Substitutions in a nanobody directed at a polyketide cyclase / dehydrase and lipid transport protein

The target was a polyketide cyclase / dehydrase and lipid transport protein, or possibly one domain of it.

Target sequence: MIDDDVSDGPVVRLGKPGAGPGPARLSLSGPTQPYEDEPTLDFLVRADGPWGSVETSVRTWNGDGLDAFFASLAEDFRGWAGARTWHSLSYDLTLSAEHHPGGHVHLTWGIHDRAPSEEWHFEVTTVHAAGEDMRSLAGEIRTFLTSVAD

Starting nanobody, numbered sequentially along the chain: QVQLVESGGGLVQAGGSLRLSCAASGAIDILEAMTWFRQAPGKEREFVAAVILAYDYPTYLPSVKGRFTISRDNAKNTVYLQMSSLKPEDTAVYYCGGFDPRDDHWRRDFRYWGQGTQVTVSS

All structures and effects on binding described here were predicted by computer, and none was measured in the laboratory.

1. The first mutant, P101I/R108L, was predicted to be deleterious relative to the starting nanobody. Both positions lay in CDR3. P101 had only grazed the target's L89 and S90, whereas the isoleucine packed against target Y91. R108 had formed a salt bridge with target D37, which the uncharged leucine exchanged for a marginal contact with target E38. The cost could not be assigned to either substitution alone, and the starting design was retained.

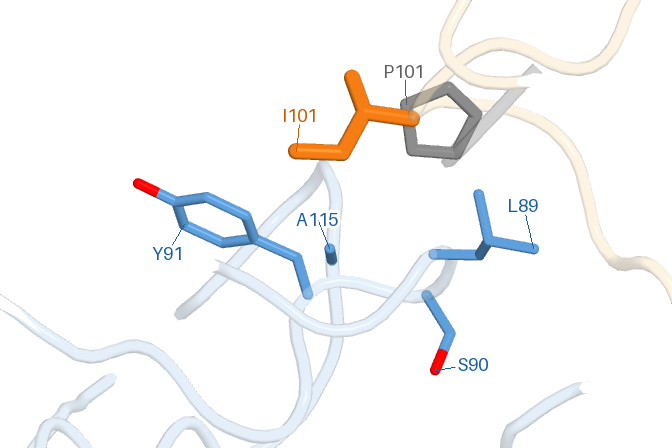
P101I near target L89, S90, Y91 and A115, with the old side chain in gray, the new one in orange and target residues in blue. Only one of the repeated predictions is pictured each time, with dashes for its possible hydrogen bonds; the text goes by what most predictions agree on, which may be fewer bonds.

2. With A33I/T59F, computed binding went down sharply. The binder's A33, in CDR1, had rested against target W61, and its T59, in CDR2, against target P39. Both replacements were considerably larger and may have crowded the interface, but the mutant could not be placed reliably on the target, so no particular clash could be identified. Neither substitution was kept.

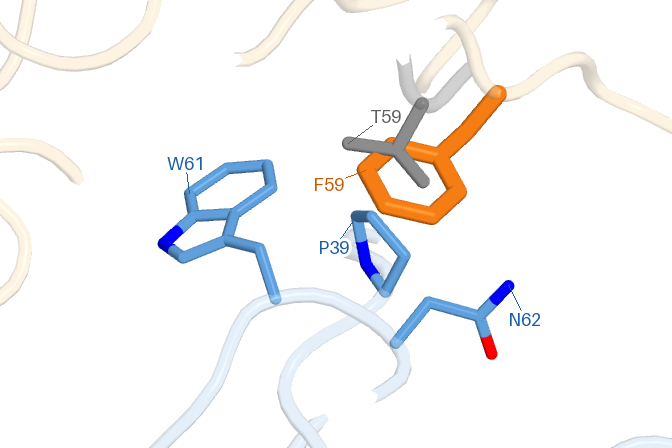
T59F beside target P39, W61 and N62.

3. The pair I28T/Y55Q was predicted to be beneficial. Position 28, in CDR1, made no consistent contact with the target as either residue. In CDR2, Y55 had packed against target W86 and hydrogen-bonded to the backbone of target H87, and the glutamine preserved only the packing. Elsewhere, the binder's R108 gained a salt bridge to target E38. These changes did not clearly account for the gain, although they suggested that an aromatic ring at position 55 was dispensable. This mutant became the best design so far.

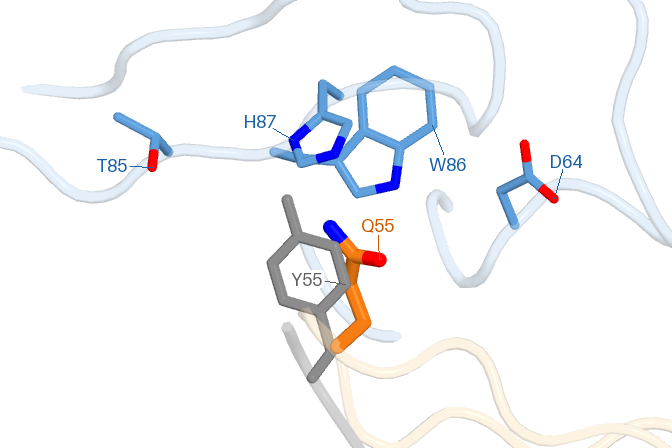
Y55Q with target D64, T85, W86 and H87.

4. Computed binding went far down for Q55V/F99D, which was discarded. Q55 had lain against target W86, and F99, in CDR3, against target W61 and L89. No dependable model of the new complex emerged. A carboxylate is costly to bury between an indole and a leucine, which made the aspartate a plausible cause, but the valine might also have contributed.

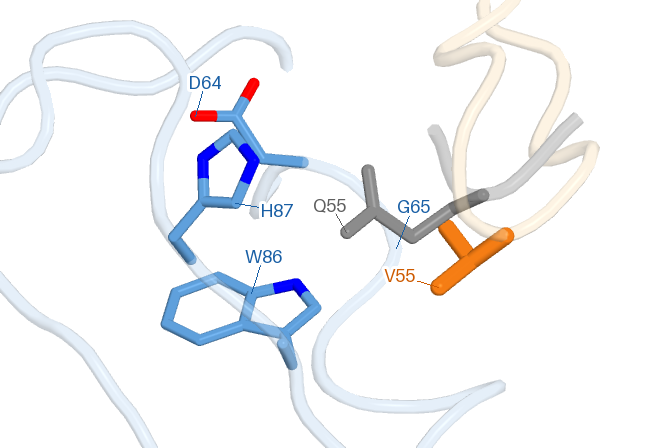
Q55V with target D64, G65, W86 and H87.

5. The CDR3 mutant P101I/F110G was predicted to be strongly deleterious. In the best design so far, P101 packed against target L89 and S90, and F110 against target W61. Glycine removed the aromatic side chain altogether, and both substitutions would be expected to loosen the loop's backbone. The mutant's position on the target was too uncertain to test either explanation, and it was set aside.

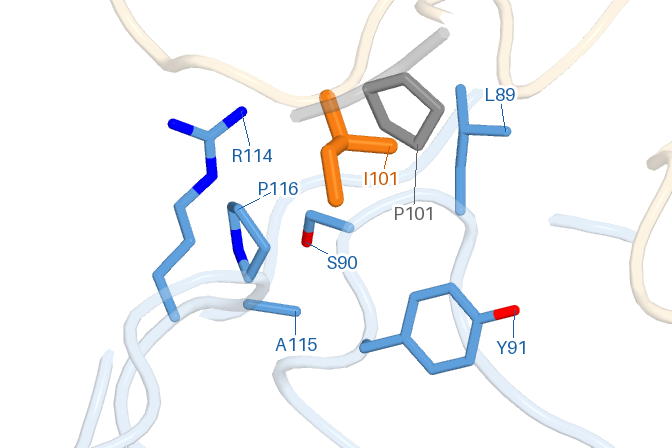
P101I among target L89, S90, Y91, R114, A115 and P116.

6. On its own, Q55N was predicted to be roughly neutral. The asparagine, shorter by one methylene group, gave up the packing against target W86 and hydrogen-bonded to the backbone of target D64. The binder's T59 exchanged its hydrogen bond to target N62 for simple packing, while its W106 moved off target S90 and onto T60 and W61. Gains and losses apparently balanced, and the best design so far kept its glutamine.

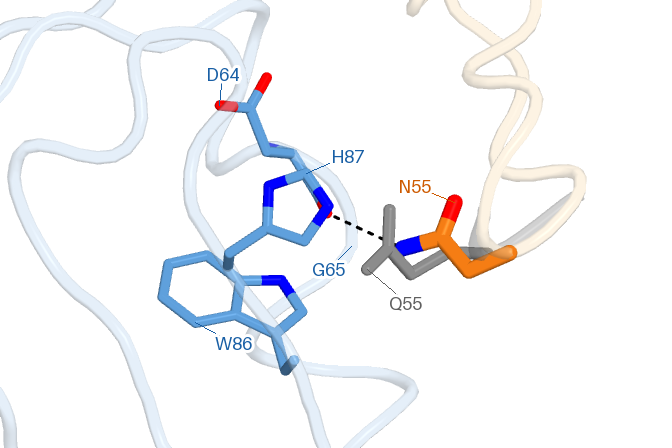
Q55N with target D64, G65, W86 and H87.

7. Computed binding went up with I30V/R108G/R111H. Positions 30, in CDR1, and 111, in CDR3, had no persistent target contact before or after. The glycine abolished the salt bridges from R108 to target D37 and E38, so these were evidently not essential, and their loss alone seemed an unlikely explanation for the first mutant. The binder's framework residue F47 gained packing against target E38 and W61, and its T59 also reached W61. Meanwhile, F99 lost contact with target W61, and R107 stopped packing against target E38. The nanobody may have settled into a better fit, though no single substitution could be credited. All three were carried forward.

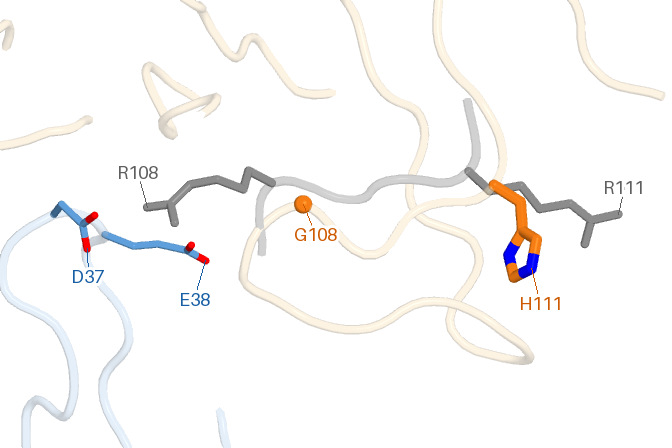
R108G and R111H, shown with target D37 and E38.

8. Introduced into this new background, Q55N was predicted to be beneficial. Here the glutamine had packed against target W86 and hydrogen-bonded to the backbone of target T85, and the asparagine again turned to the backbone of target D64. The binder's T59 switched its hydrogen bond from target N62 to the backbone of W61. The shorter amide probably helped to seat CDR2 along this stretch of the target. Since the same substitution had been neutral earlier, its value appeared to depend on the rest of the binder. N55 was adopted into the best design so far.

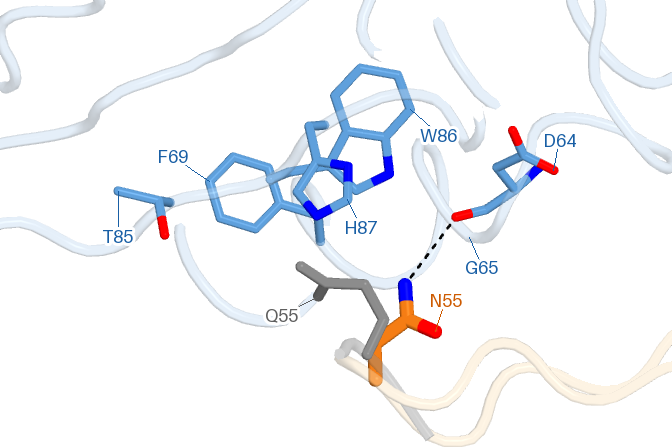
Q55N with target D64, G65, F69, T85, W86 and H87.

9. T35S, in CDR1, sent computed binding steeply down. The threonine had packed against W61, on a strand of the target, whereas the serine made no stable contact. The binder's F47 also lost target E38 and W61, and its E32 lost a hydrogen bond to target H87. New packing of binder A33 on target W61 and of binder R107 on target E38 did not compensate. Serine lacks only a methyl group, which suggested that this methyl filled a space beside the indole and steadied the neighboring contacts. The threonine was retained.

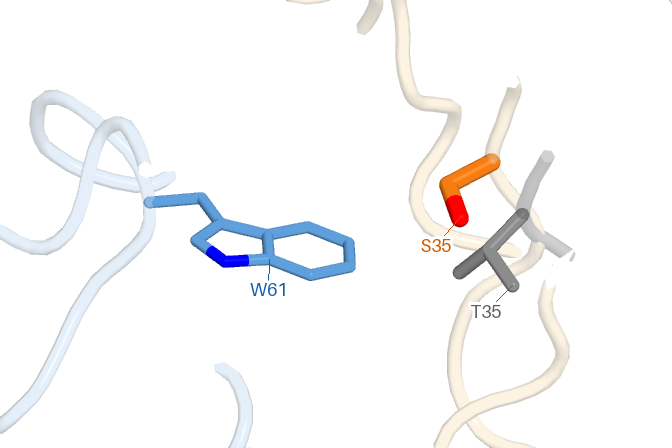
T35S next to target W61.

10. A large deleterious effect was predicted for Y57P/F99I/P101Y. In CDR2, Y57 had hydrogen-bonded to the backbone of target N62 and lain against D64 and G65. In CDR3, F99 had contacted target L89, and P101 target S90 and Y91. Moving a proline out of one loop and another into a second could have reshaped both, but no credible binding mode was obtained and the three effects could not be separated. The mutant was dropped.

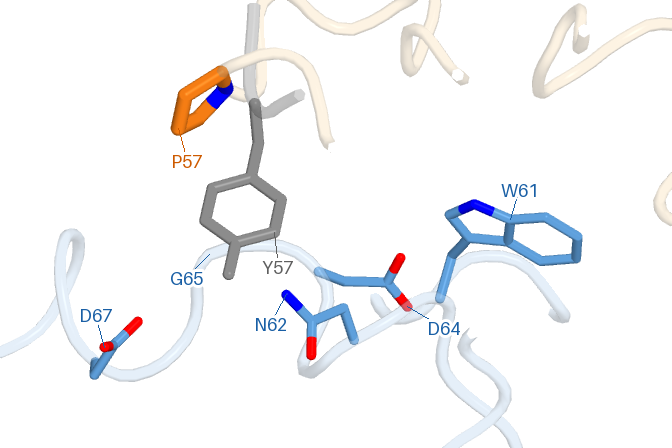
Y57P with target W61, N62, D64, G65 and D67.

11. For the CDR3 pair F99Y/R107Y, computed binding again went down heavily. The tyrosine at position 99 still packed against target L89, as the phenylalanine had. R107, however, had packed against target Y35, formed salt bridges with D37 and E38, and hydrogen-bonded to E38 through its own backbone. Its replacement lost all of these and lay against target W61, while binder F47 lost target E38. The contacts pointed to the missing positive charge, although a cost from the added hydroxyl at position 99 could not be excluded. Neither substitution was kept.

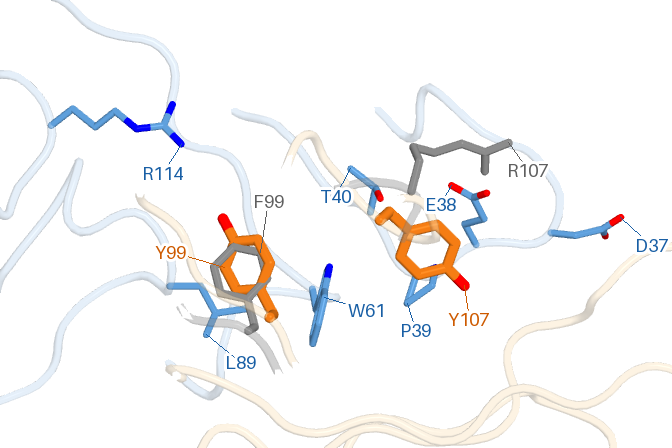
R107Y and F99Y with target D37, E38, P39, T40, W61, L89 and R114.

12. The single substitution F110Q was predicted to be highly deleterious and was rejected. The phenylalanine had packed against target W61, but the polar glutamine found no lasting partner. The binder's F47 and T59 also lost their packing on that tryptophan, and its E32 lost the hydrogen bond to target H87. Together with the earlier mutant containing F110G, this suggested that a large nonpolar side chain here supported the whole cluster around the indole.

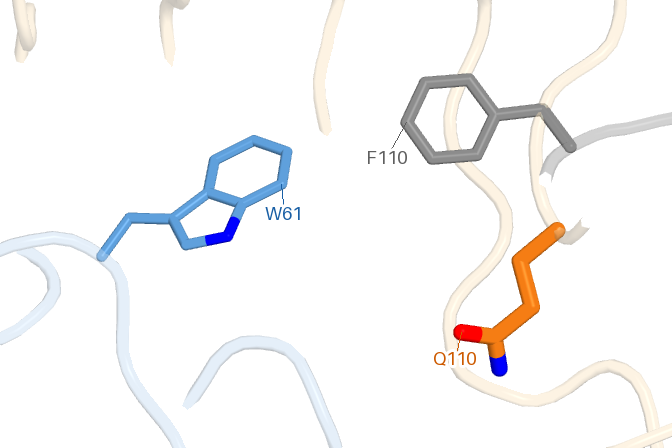
F110Q next to target W61.

13. R107L alone brought computed binding far down. Like the tyrosine before it, the leucine packed against target W61 and gave up the arginine's contacts with target Y35, D37 and E38. Binder A33 gained contact with W61 as binder F47 lost it. With position 107 now tested in isolation, the likeliest reading was that the target's acidic loop needed a long, positively charged partner, for which extra hydrophobic packing was no replacement. The arginine stayed.

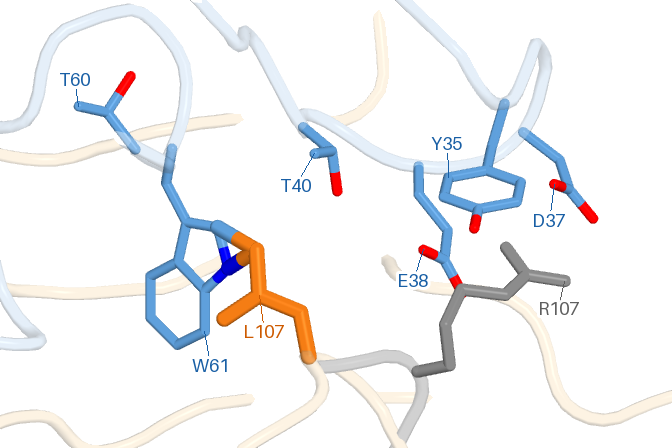
R107L with target Y35, D37, E38, T40, T60 and W61.

14. The prediction for F99R was also strongly deleterious. The arginine lay against target W61 and left L89, the phenylalanine's partner. The binder lost hydrogen bonds from E32 to target H87 and from N55 and T59 to the backbone of target D64 and W61, respectively, while Y57 gained one to D67 in a target helix. A long, charged side chain in this nonpolar site seemed to disturb contacts well beyond CDR3. F99 was retained.

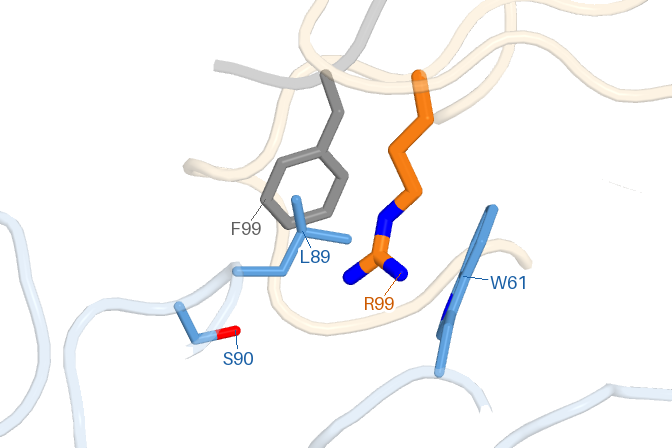
F99R with target W61, L89 and S90.

15. Computed binding went down greatly with E32W/N55K/Y57K. In CDR1, E32 had hydrogen-bonded to target H87 and Y91 and packed against the latter. In CDR2, N55 and Y57 had bonded to the backbone of target D64 and N62. Tryptophan could not accept hydrogen bonds as the carboxylate did, and the flexible lysines may have fitted poorly despite the nearby acidic D64. These explanations remained tentative because the mutant had no well-defined placement, and it was not kept.

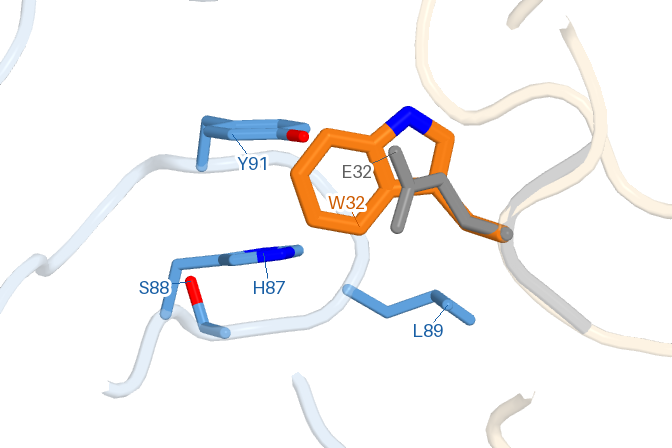
E32W laid onto the earlier design's pose, with target H87, S88, L89 and Y91.

The best design overall was the eighth mutant, which differed from the starting nanobody by I28T/I30V/Y55N/R108G/R111H. Its computed binding was far above that of the start, and its interface was modelled with confidence.

Final sequence: QVQLVESGGGLVQAGGSLRLSCAASGATDVLEAMTWFRQAPGKEREFVAAVILANDYPTYLPSVKGRFTISRDNAKNTVYLQMSSLKPEDTAVYYCGGFDPRDDHWRGDFHYWGQGTQVTVSS

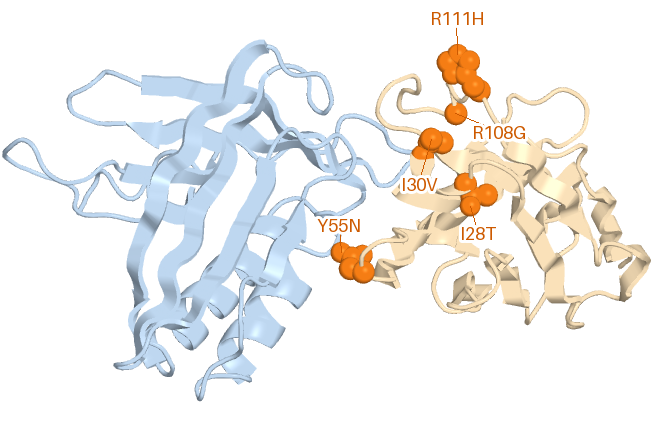
The whole final complex, with the target in pale blue, the binder in pale orange and the side chains that differ from the start as orange spheres.

Taken together, the predictions favored a binder that enclosed target W61 in closely fitted, largely nonpolar side chains, supplied here by T35, F47, A50, T59, W106 and F110. Single substitutions gave the clearest support for threonine at binder position 35, phenylalanine at 110 and, against target L89, phenylalanine at 99. The acidic target residues D37 and E38 favored arginine at binder position 107, whereas a second arginine at 108 was dispensable. Along the target loop from N62 to G65, the preferred design used backbone hydrogen bonds from Y57 and from a short amide, N55, whose benefit depended on context. Binder E32 and P101 completed the interface at target H87, S90 and Y91, although neither they nor Y57 were varied alone. The predictions argued against trimming position 35, making position 110 polar, placing a charge at 99, or trading the charge at 107 for hydrophobic bulk.